# Nanobody replacements against GemA

The target is the GemA protein from Hyphomicrobiales.

Target sequence: MTPKQIALIKVAKRQLGLTDDQYRALLLWAGGVESAKDLDAAGFERVMGYLTRLGFKSDWSKRTFGNRPGMASPKQVDLIRDLWRDYSGADDDAALGRWLERSYGVSSLRFLDAPAAQKAITGLRAMTRRKVARTA

Starting nanobody, numbered sequentially along the chain: QVQLQESGGGLVQPGGSLRLSCAASGSTISSNFLGWYRQAPGKQREPVAISASGLPPDYAEPVKGRFTISRDNAQNKVYLQMNSLKPEDTAVYYCWLYDGATSESSWGQGTQVTVSS

All structures and binding effects described here, however plausible, are computed predictions rather than measurements.

## Step 1: G100D

Gly100, in the binder's CDR3, only grazes target Asp21. What happens when it becomes aspartate?

Prediction: A large loss in predicted affinity, so the starting design remains the incumbent. The model cannot place the variant reliably on the target. Repulsion from Asp21 is a plausible cause, as is the loss of glycine's small size and flexibility.

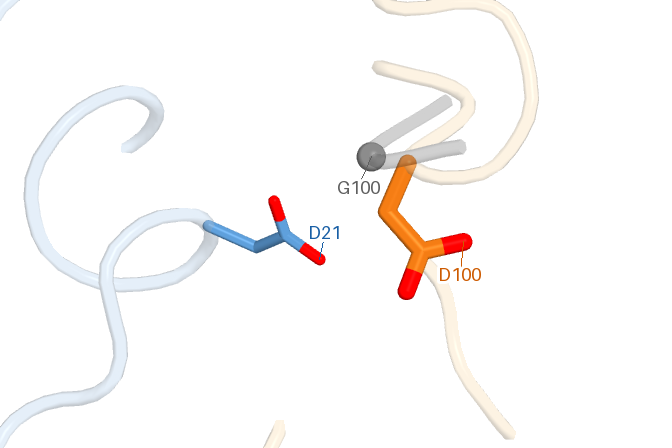
G100D laid onto the earlier design's pose, with the old residue in gray, the new in orange and target Asp21 in blue. These views use one predicted model apiece and draw its polar contacts as dashes; only those that persist from model to model count as bonds in the text.

## Step 2: G100Y

How does an uncharged, aromatic tyrosine fare in place of the same glycine beside target Asp21?

Prediction: It underperforms in silico, and glycine stays. Tyr100 rests against Asp21, but binder Phe33 trades target Asp21 and Gln22 for Leu26 and Trp29, and binder Ala49 loses its backbone hydrogen bond to Trp29. The added bulk seems to shift the binder's seating.

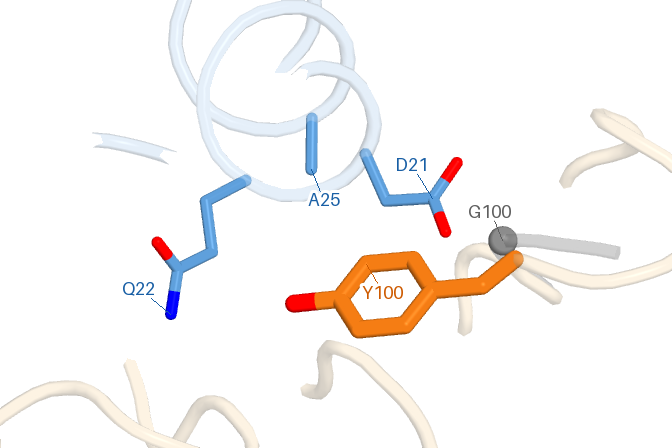
G100Y with target Asp21, Gln22 and Ala25, the old binder laid onto the new pose.

## Step 3: F33L

Phe33 in CDR1 lies against target Asp21, Gln22 and Ala25. What does exchanging its ring for leucine do?

Prediction: The variant is far less likely to bind, by the model, and is dropped. No dependable bound arrangement emerges. Leucine may lose the ring's fit while offering nothing polar to Asp21 and Gln22.

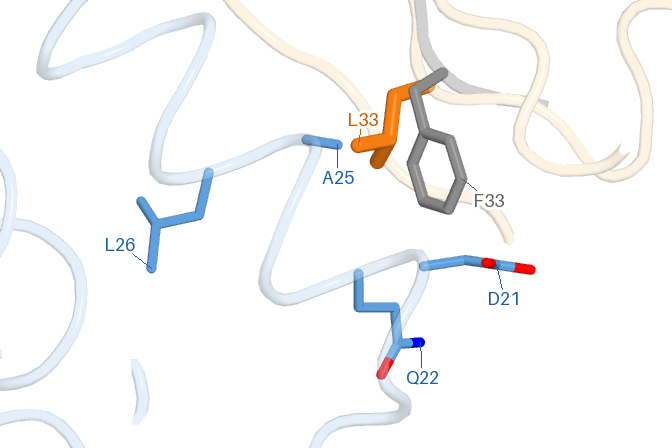
F33L laid onto the earlier design's pose, with target Asp21, Gln22, Ala25 and Leu26.

## Step 4: A52L

Ala52 in CDR2 makes only glancing contact with target Tyr50. What follows from lengthening it to leucine?

Prediction: Predicted affinity increases, and A52L is carried forward. Leu52 nestles against target Ala25, Leu26 and Tyr50, while binder Trp96 gains contact with Ala25. The longer side chain probably fills a hydrophobic space that alanine leaves open.

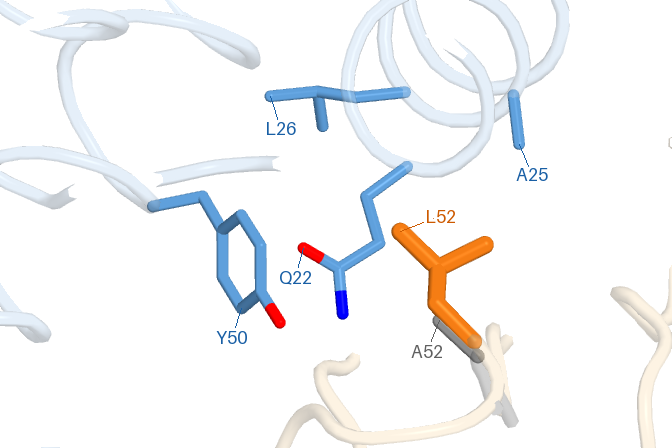
A52L with target Gln22, Ala25, Leu26 and Tyr50, the old binder laid onto the new pose.

## Step 5: W96M

Trp96 in CDR3 covers target Ala25, Leu28 and Trp29. How does methionine, hydrophobic but slimmer, compare?

Prediction: It is far inferior by the score, so tryptophan stays. Met96 holds no lasting contact with the target. A thin, flexible chain apparently cannot span this nonpolar helix surface as the broad, rigid indole does.

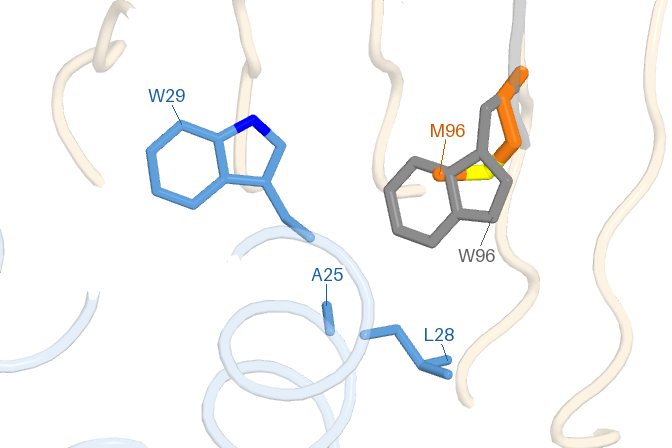
W96M with target Ala25, Leu28 and Trp29.

## Step 6: F33H

Binder Phe33 still meets target Asp21, Gln22 and Ala25. What is the effect of histidine's smaller, polar ring?

Prediction: A predicted gain, making this variant the incumbent. His33 keeps those contacts and adds a hydrogen bond to Asp21. A side chain that combines packing with polarity seems to suit this partly polar patch, though the gain need not come from the hydrogen bond itself.

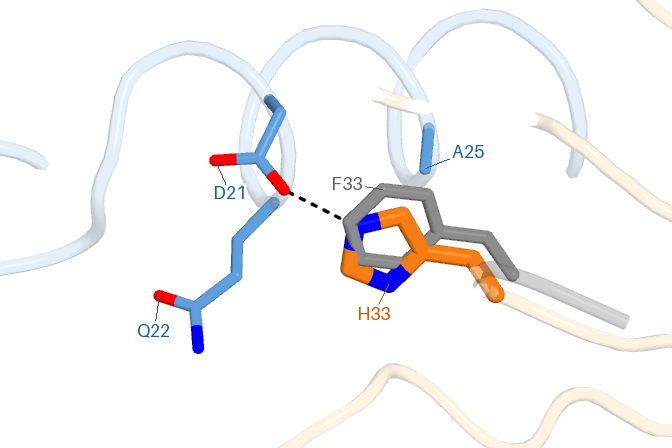
F33H with target Asp21, Gln22 and Ala25.

## Step 7: S103R

Ser103 in CDR3 brushes target Arg24. What happens with another arginine in its place?

Prediction: Predicted affinity is essentially unchanged, and serine stays. Arg103 lies against Arg24, bringing their positive charges close. The extra contact and the repulsion may roughly cancel.

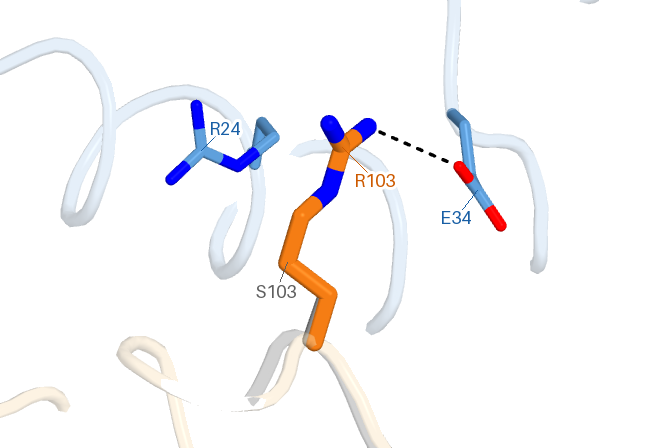
S103R with target Arg24 and Glu34, the old binder laid onto the new pose.

## Step 8: D58G

Asp58 in CDR2 leans on target Tyr50 and forms a salt bridge with target Arg53. What comes of removing its side chain?

Prediction: The variant outperforms the incumbent in silico and takes its place. Gly58 only skims target Trp29 and Tyr50, the salt bridge is gone, and binder Leu55 loses contact with Tyr50. These contacts do not explain the gain. Glycine might ease the backbone or avoid the cost of stripping water from a charged group.

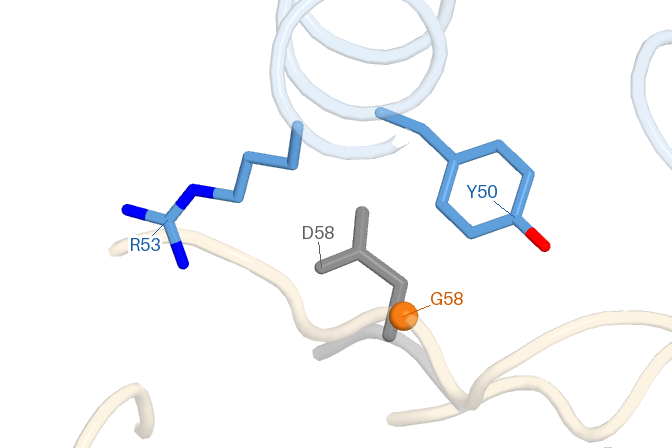
D58G with target Tyr50 and Arg53.

## Step 9: E104R

Glu104 in CDR3 has no persistent contact with the target. Does reversing its charge matter?

Prediction: The two designs are about level by the score, and glutamate is retained. Arg104 also finds no stable partner, which probably explains the indifference.

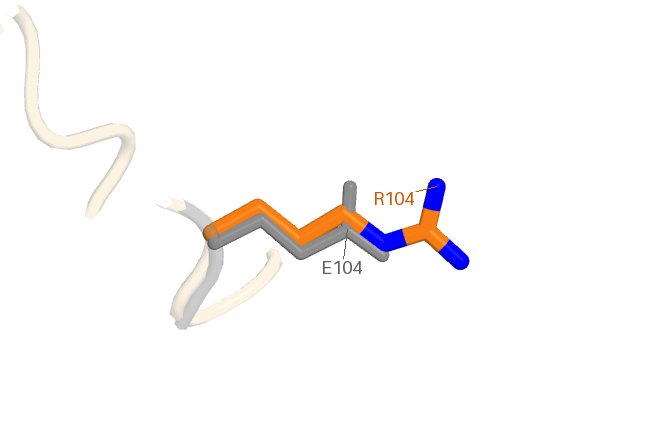
E104R, with no target residue close enough to draw.

## Step 10: L55Q

Leu55 in CDR2 sits against target Gln22. How does a polar glutamine do here?

Prediction: It is about as likely to bind, by the model, so leucine stays. Gln55 keeps the contact with Gln22, which binder Leu52 now also reaches. The position appears to accept either polar or nonpolar side chains of this size.

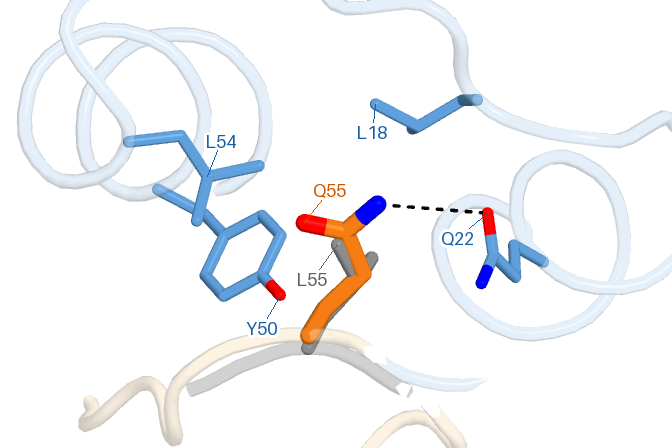
L55Q with target Leu18, Gln22, Tyr50 and Leu54.

## Step 11: A101S

Ala101 in CDR3 does not consistently touch the target. What does adding a hydroxyl do?

Prediction: There is neither a predicted gain nor a loss, and the incumbent stands. Ser101 is likewise unengaged, so its hydroxyl presumably meets only water or the binder itself.

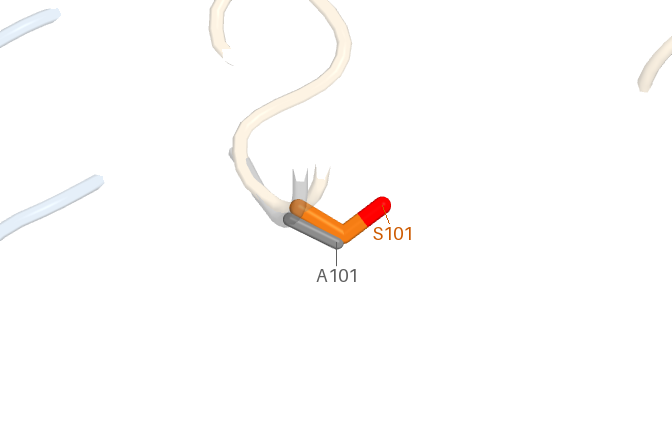
A101S, with no target residue near enough to show.

## Step 12: H33Q

Binder His33 hydrogen-bonds to target Asp21 and fits against it, Gln22 and Ala25. What happens with glutamine, polar but without a ring?

Prediction: It performs about equally in silico, and histidine is kept. Gln33 touches Gln22 and Ala25 but lets go of Asp21. Binder Leu52 trades Ala25 for Gln22, and binder Tyr98 loses a hydrogen bond to target Arg24. Neither the ring nor the Asp21 bond therefore looks essential, and polarity may be the useful trait histidine and glutamine share.

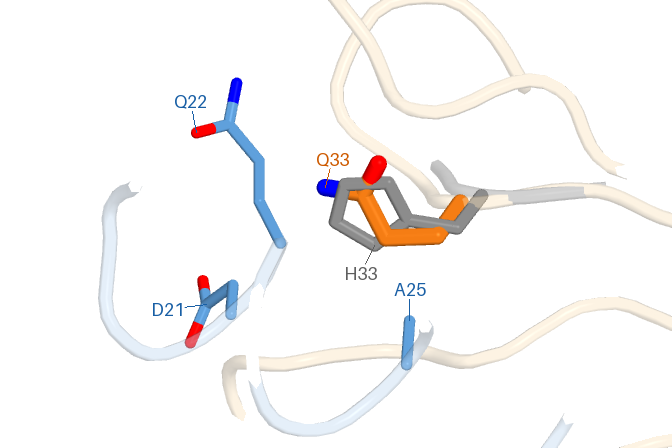
H33Q with target Asp21, Gln22 and Ala25.

## Step 13: S53T

Ser53 in CDR2 makes a backbone hydrogen bond to target Gln22. Does threonine's extra methyl make a difference?

Prediction: Predicted affinity holds steady, so serine remains. Thr53 preserves the bond, while binder Tyr98 loses its packing against target Arg24. A backbone interaction plausibly tolerates so modest a side-chain change.

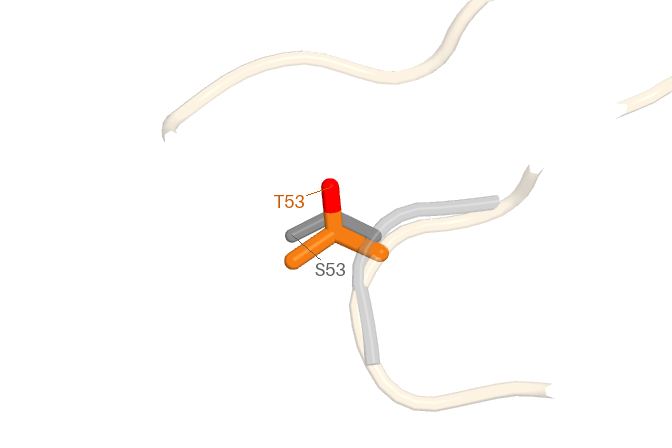
S53T, the old binder laid onto the new pose, with no target residue close enough to draw.

## Step 14: S103I

Binder Ser103 remains in faint contact with target Arg24. How does a branched, hydrophobic isoleucine fare?

Prediction: It is comparable by the score and is not adopted. Ile103 makes no sustained target contact, and binder Tyr98 no longer rests against Arg24. With serine, arginine and isoleucine faring alike, this position probably contributes little.

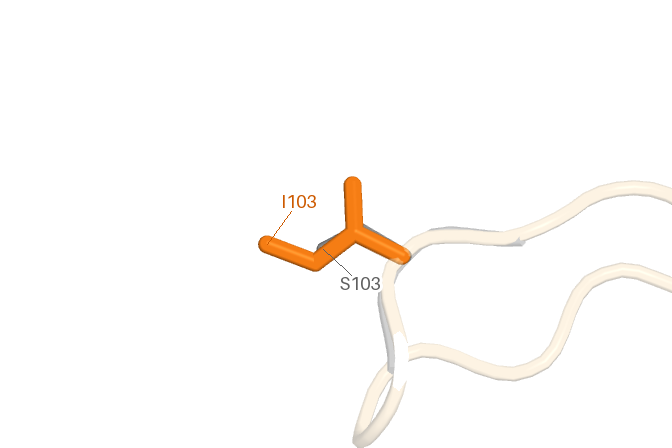
S103I, the old binder laid onto the new pose, with no target residue near enough to show.

## Step 15: G58R

Binder Gly58 lightly touches target Trp29 and Tyr50. What happens when a long, positively charged arginine takes its place?

Prediction: Predicted affinity decreases sharply, and glycine stays. Arg58 reaches target Trp29, Gly49, Tyr50 and Arg53, but puts its charge beside that of Arg53. Repulsion and crowding likely outweigh the added contact. Since aspartate also trails glycine, the site may prefer a small, uncharged residue.

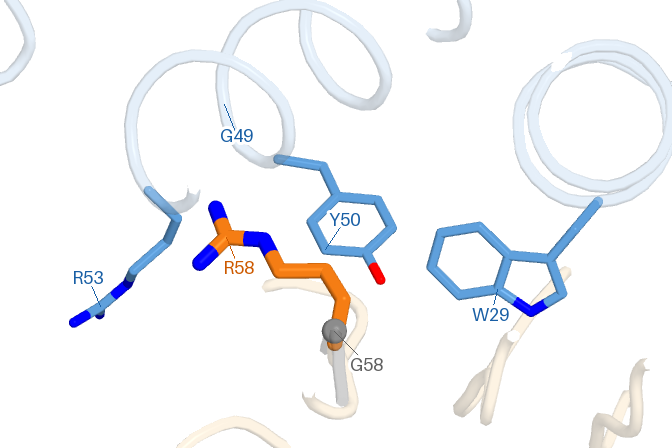
G58R with target Trp29, Gly49, Tyr50 and Arg53.

## The design with F33H/A52L/D58G

The best design overall carries F33H/A52L/D58G. It is far superior to the starting nanobody by the score, and its interface is modelled with confidence.

Final sequence: QVQLQESGGGLVQPGGSLRLSCAASGSTISSNHLGWYRQAPGKQREPVAISLSGLPPGYAEPVKGRFTISRDNAQNKVYLQMNSLKPEDTAVYYCWLYDGATSESSWGQGTQVTVSS

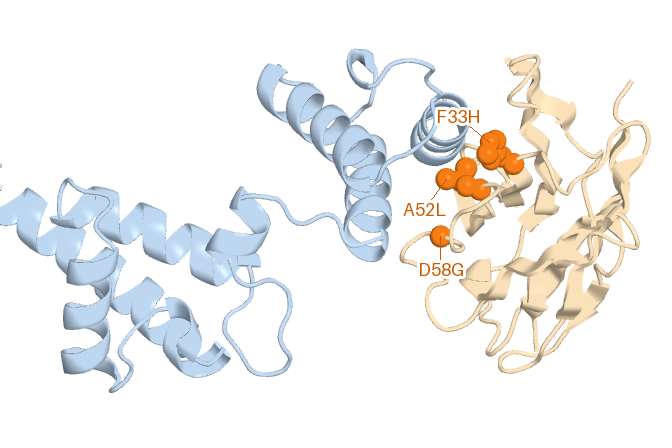
The whole final complex, with the target pale blue, the binder pale orange and the side chains that differ from the start as orange spheres.

## What GemA wants from a binder

The predictions favor broad hydrophobic coverage of the target's helical surface at Ala25, Leu28, Trp29 and Tyr50. On the binder, that means a large aromatic at 96 and leucine rather than alanine at 52. Binder Tyr37, Pro47, Ala49 and Ile50 also gather around target Trp29, binder Pro56 meets target Tyr50 and Leu54, and binder Tyr98 spans target Arg24, Ala25 and Leu28, although no replacement tests these positions.

Near target Asp21 and Gln22, the model prefers a polar histidine or glutamine at binder position 33. It also favors glycine at 58 and at 100, where the final design makes a backbone hydrogen bond to target Arg24. Binder positions 53, 55, 101, 103 and 104 tolerate the replacements tried, with no predicted benefit.

The predictions argue against leucine at 33, methionine at 96, an acidic or bulky residue at 100, and a charged residue at 58, especially arginine. Added contact, or even a salt bridge, does not by itself ensure higher predicted affinity.